Q: How does a binder grip a surface that mixes greasy side chains with charged groups and exposed backbone?

A: It has to cover the hydrocarbon while giving partners to any polar groups it takes away from water. That is the problem posed by UPF0237 protein HMPREF9282_01132, from Bacillota. All structures and binding outcomes here are computed rather than measured.

Q: The target sequence is: MKVVVTVVGVDRVGIIARVATVLAENYVNIVSINQTILDGMFNMIMMCEAKDQTALPKVQAALTAEGEALGVQIQAQHADIFLSMHRIG

The starting minibinder is: GYKVKAKPLEVRTRRAREIEREVERLARRLKRELRRKGIQLKIVQREYDGVLITEILLIYESDGSERNERRIERELERVAREVERIIRRIEGR

What happens with leucine in place of Val4, on the binder's first strand?

A: It is predicted to bind far worse. Val4 rests against Ala20 and Thr21 on a target helix, and with leucine the model finds no reliable pose. The longer side chain may not fit there.

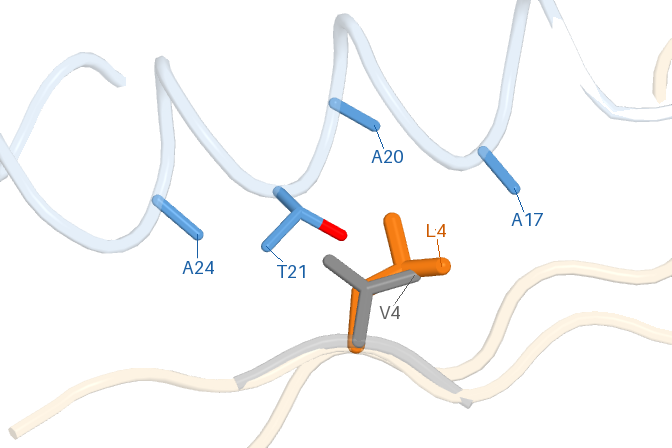
Leucine (orange) in place of Val4 (gray), overlaid on the earlier pose, with target Ala17, Ala20, Thr21 and Ala24 in blue. Only one of the repeated predictions is pictured each time, with dashes for its possible hydrogen bonds; the discussion ignores those that don't recur across predictions.

Q: And glutamine in place of Glu55, on the fourth strand?

A: That is predicted to destabilize the complex greatly. Glu55 lies against target Ile16. Glutamine keeps the shape and drops the charge, yet its docking is uncertain, which that contact alone doesn't explain.

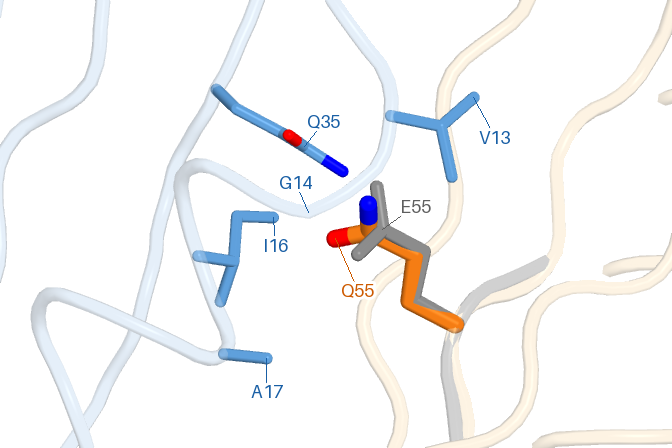
Glutamine in place of Glu55, overlaid on the earlier pose near target Gly14 and Ile16.

Q: What about leucine in place of Gln45, on the third strand?

A: The design underperforms badly in silico. Gln45 only grazes target Gln35, so the contacts don't reveal why leucine leaves no convincing complex.

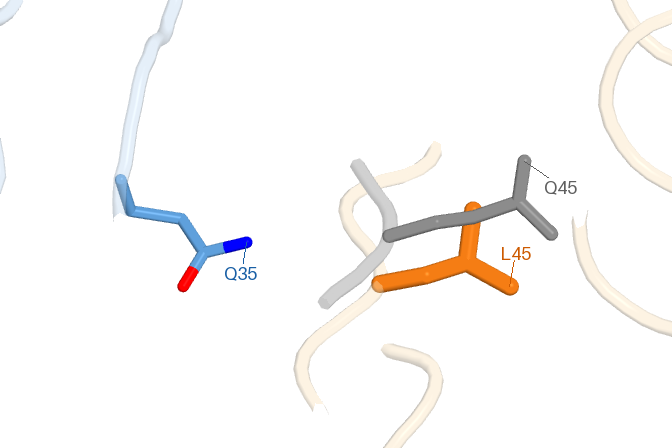
Leucine in place of Gln45, beside target Gln35.

Q: Farther along that strand, isoleucine in place of Tyr48?

A: It is much less likely to bind, by the model. Tyr48 leans on target Ile37, while the isoleucine design has no settled placement. Being hydrophobic is apparently not enough here.

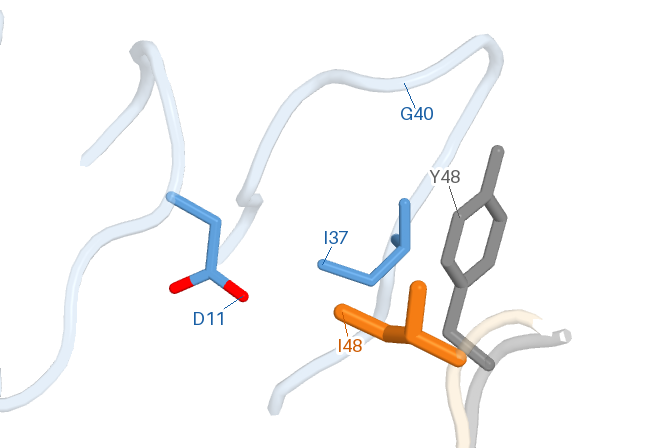
Isoleucine in place of Tyr48, superimposed on the earlier pose with target Asp11 and Ile37.

Q: How does leucine in place of Ala6 fare, on the first strand?

A: The mutation is predicted to be strongly deleterious. Ala6 just brushes target Ala17, and leucine yields no dependable pose. Light contact need not mean there is room to grow.

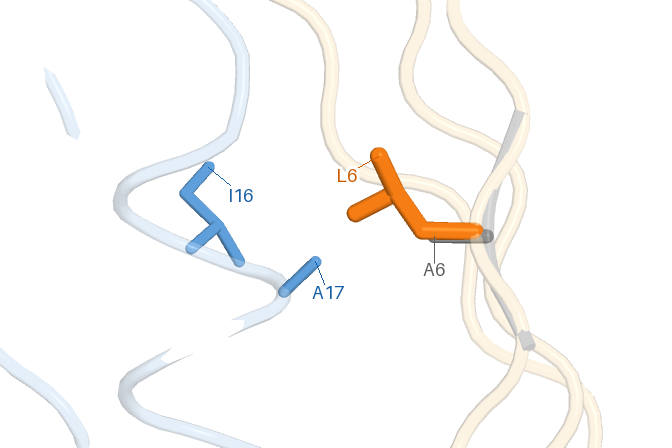
Leucine in place of Ala6, overlaid on the earlier pose with target Ile16 and Ala17.

Q: And lysine in place of Arg46, on the third strand?

A: It is predicted to bind much worse. Arg46 forms a salt bridge with target Asp11, hydrogen-bonds to Gln35, and lies against the target's Gln35, Ile37 and Phe42. Lysine keeps the charge but cannot be placed reliably, suggesting that arginine's flat, hydrogen-bonding guanidinium group matters.

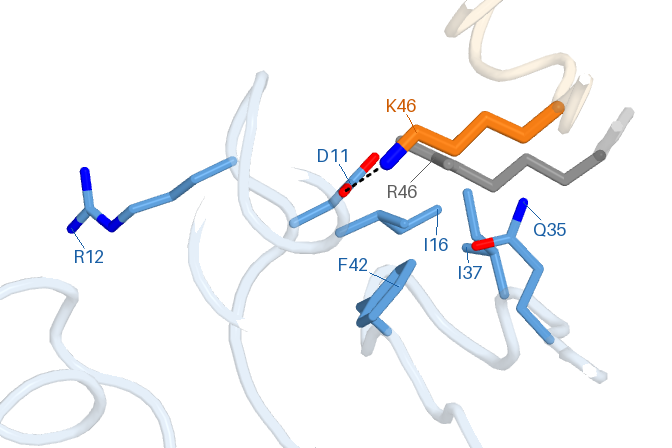
Lysine in place of Arg46, among target Asp11, Gln35, Ile37 and Phe42.

Q: What of tryptophan in place of Arg46?

A: This is predicted to destabilize the complex severely, and no trustworthy pose emerges. Tryptophan is flat but bulky, and cannot form the salt bridge to target Asp11. The position seems to need arginine's shape and charge together.

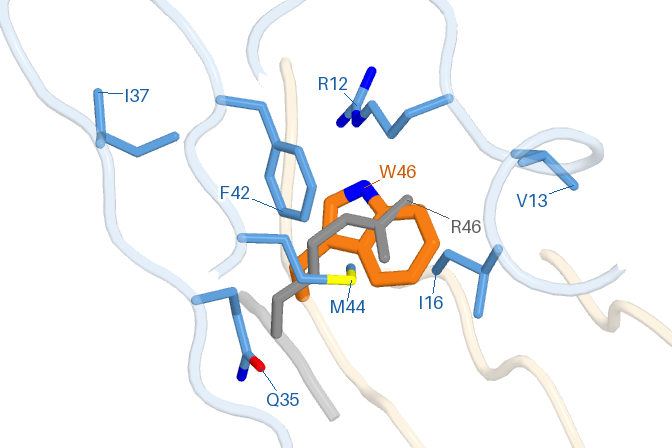
Tryptophan in place of Arg46, among target Ile16, Gln35, Ile37 and Phe42.

Q: On the first strand, phenylalanine in place of Tyr2?

A: By the model, binding becomes far less likely. Tyr2 nestles against target Ala24 and Tyr27, and removing only its hydroxyl leaves the docking unresolved. The contacts offer no clear reason.

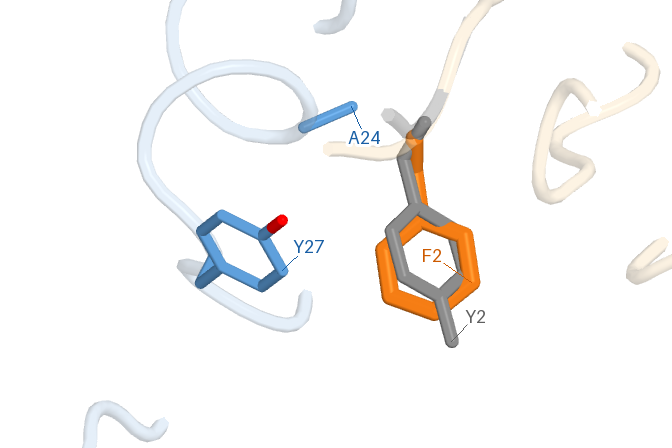
Phenylalanine in place of Tyr2, beside target Ala24 and Tyr27.

Q: And serine in place of Tyr2?

A: It also underperforms heavily in silico, without a credible pose. Serine has a hydroxyl but no ring to cover target Ala24 and Tyr27, so the whole tyrosine may be needed.

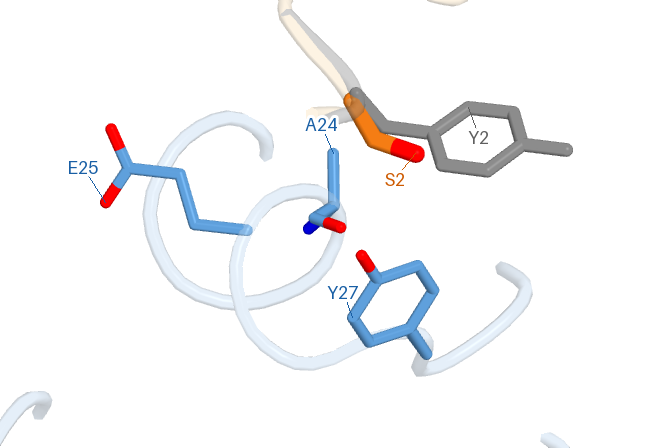
Serine in place of Tyr2, superimposed on the earlier pose with target Ala24, Glu25 and Tyr27.

Q: What does phenylalanine in place of Val44 do, in the loop between the second and third strands?

A: It is predicted to be highly deleterious. Val44 tucks against target Ile16, Ile33 and Gln35, whereas the mutated design has no clear fit. A rigid ring probably crowds this spot.

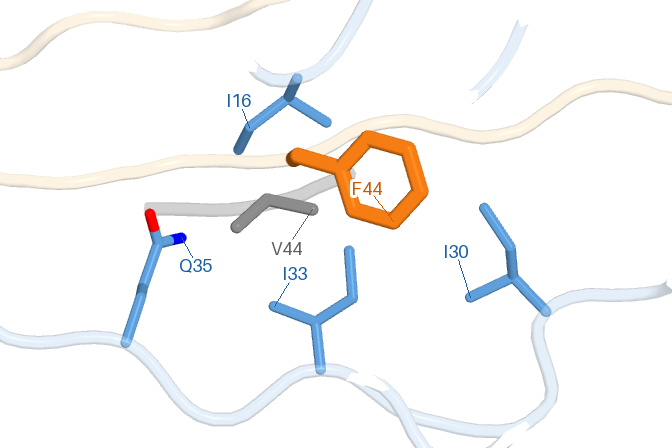
Phenylalanine in place of Val44, among target Ile16, Ile30, Ile33 and Gln35.

Q: And methionine in place of Val44?

A: It is predicted to bind worse, though the drop is smaller than with phenylalanine. Its pose is also uncertain. Flexibility may soften the crowding, but methionine still seems too long for valine's space.

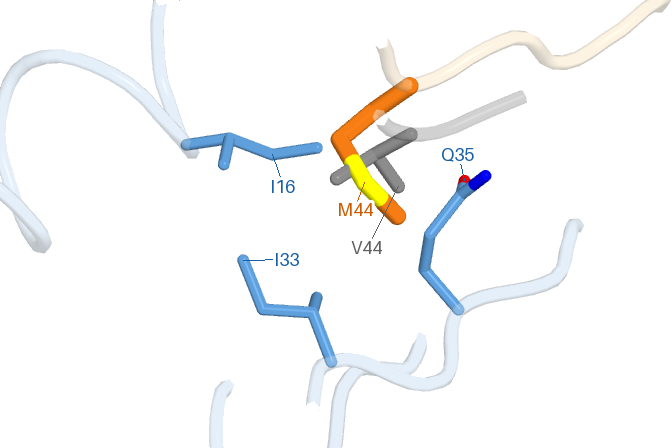
Methionine in place of Val44, with target Ile16, Ile33 and Gln35.

Q: How about asparagine in place of Glu55?

A: The model makes it far less likely to bind. No reliable arrangement replaces the glutamate's contact with target Ile16. Since both neutral amides fare poorly, the charge may matter. The starting design remains the current lead.

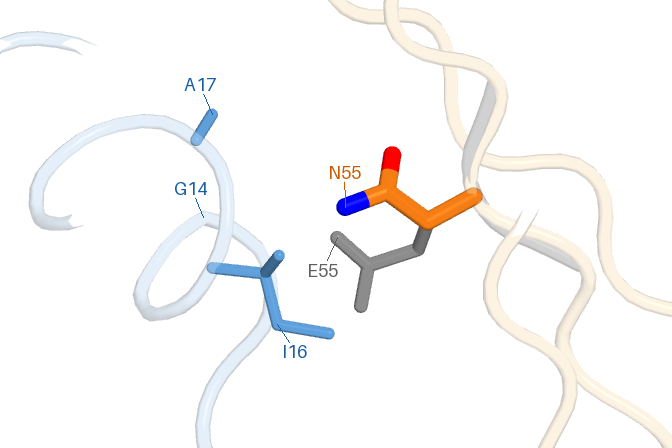
Asparagine in place of Glu55, overlaid on the earlier pose with target Gly14, Ile16 and Ala17.

Q: What happens with arginine in place of Tyr48?

A: It is predicted to bind better and becomes the current lead. Tyrosine's contact with target Ile37 gives way to packing and a salt bridge with target Asp11, so charge pairing plausibly drives the gain. Elsewhere, binder Arg46 and Glu55 gain hydrogen bonds to the backbone of target Arg12 and Gly14, respectively, and binder Ile53 meets target Val13.

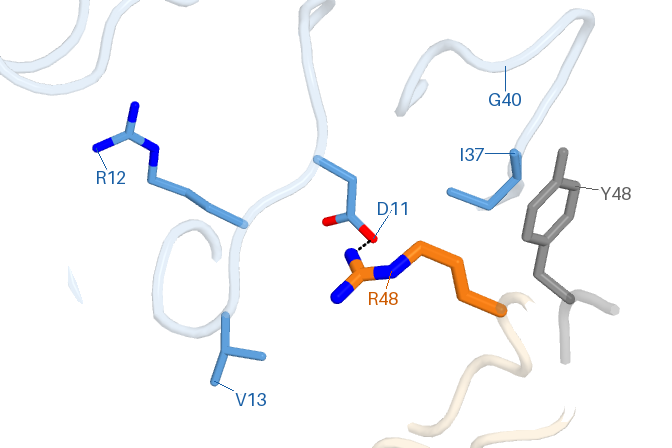
Arginine in place of Tyr48, with target Asp11, Arg12, Val13 and Ile37.

Q: Keeping Arg48, what about phenylalanine in place of Lys42, on the second strand?

A: This is predicted to stabilize the complex, and is carried forward. Lys42 hydrogen-bonds to the backbone of target Ile30 and Val31, while the ring lies against those residues and target Ile33. Covering this hydrophobic strand seems to outweigh losing lysine's bonds, along with the bond from binder Arg46 to target Arg12.

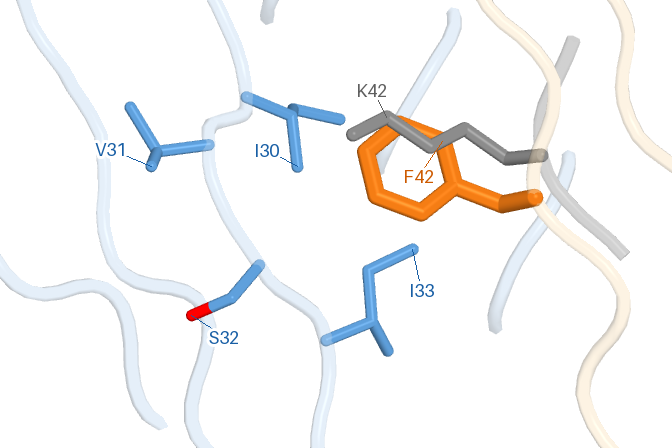
Phenylalanine in place of Lys42, along target Ile30, Val31, Ser32 and Ile33.

Q: And valine in place of Gly1, at the binder's tip?

A: It is predicted to be neutral, so the current lead keeps glycine. Either residue only skims target Tyr27, and the added hydrocarbon presumably buries little.

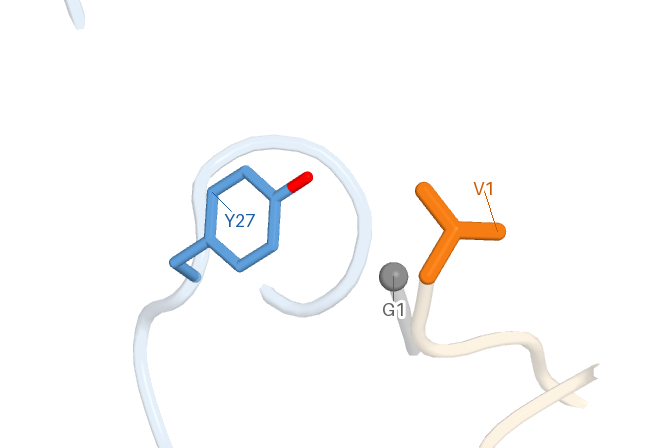
Valine in place of Gly1, beside target Tyr27.

Q: What about proline in place of Arg48?

A: The design underperforms the current lead in silico, so arginine stays. Proline hardly reaches target Asp11 and loses the salt bridge, and it may also distort the strand. Binder Arg46 regains its bond to the backbone of target Arg12, apparently without making up the loss.

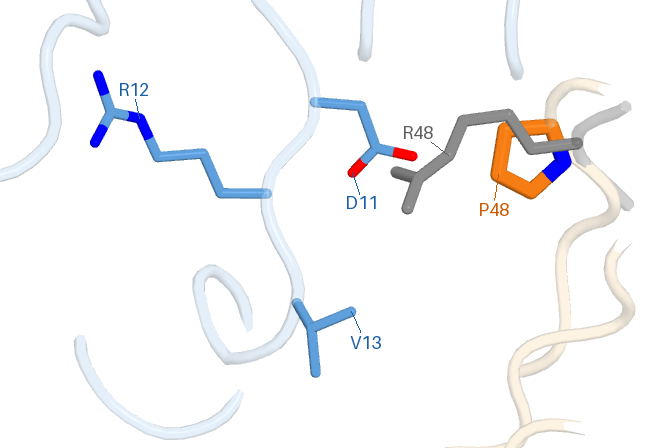
Proline in place of Arg48, with target Asp11, Arg12 and Val13.

Q: And proline in place of Val44?

A: This mutation is predicted to be beneficial and is kept. In the current lead, valine touches target Ile16 and Ile33, while proline touches Ile16 and Gln35. Binder Arg46 recovers its bond to the backbone of target Arg12 but stops packing against Gln35, and binder Leu57 leaves target Ile16. Unlike phenylalanine or methionine, proline is compact, and it may steady the loop.

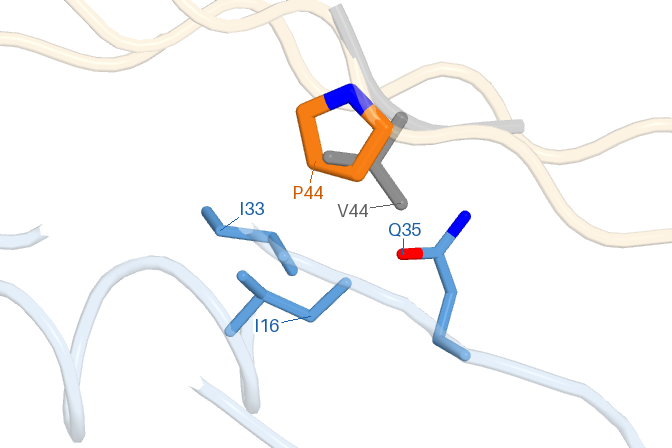
Proline in place of Val44, with target Ile16, Ile33 and Gln35.

Q: Which design is best overall?

A: The one combining Phe42, Pro44 and Arg48. It has a confidently modelled interface and is predicted to bind far better than the start.

Its sequence is: GYKVKAKPLEVRTRRAREIEREVERLARRLKRELRRKGIQLFIPQRERDGVLITEILLIYESDGSERNERRIERELERVAREVERIIRRIEGR

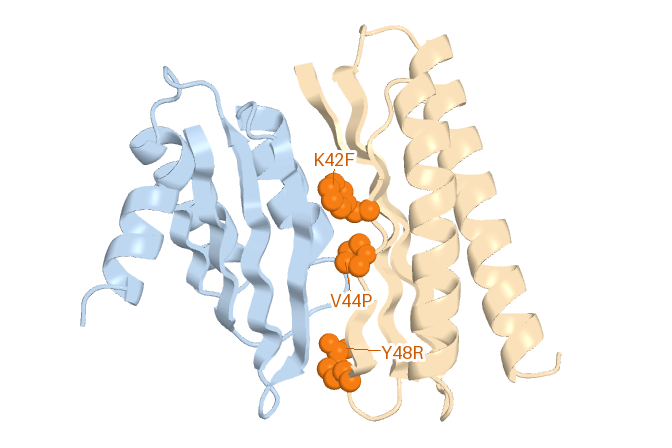
The final complex, with the target pale blue, the binder pale orange and side chains that differ from the start as orange spheres.

Q: So what does this target want from a binder?

A: At the target's loop, the predictions favor arginines at binder positions 46 and 48, both paired with target Asp11. They also favor glutamate at 55, which hydrogen-bonds to the backbone of target Gly14 and rests on Ile16. Binder Pro8, Glu10 and Ile53 gather around target Val13, though no mutation tests them.

Along the target's strand, the model prefers phenylalanine at binder position 42, covering target Ile30, Val31 and Ile33, with a compact proline nearby at 44. On the helix side, it prefers tyrosine at binder position 2 and small side chains at 4 and 6.

The predictions argue against extra bulk at binder positions 4, 6 and 44, against removing the charge at 46, 48 or 55, and against leucine at 45. Even close substitutes, such as lysine in place of Arg46 or phenylalanine in place of Tyr2, are predicted to bind far worse in the starting design.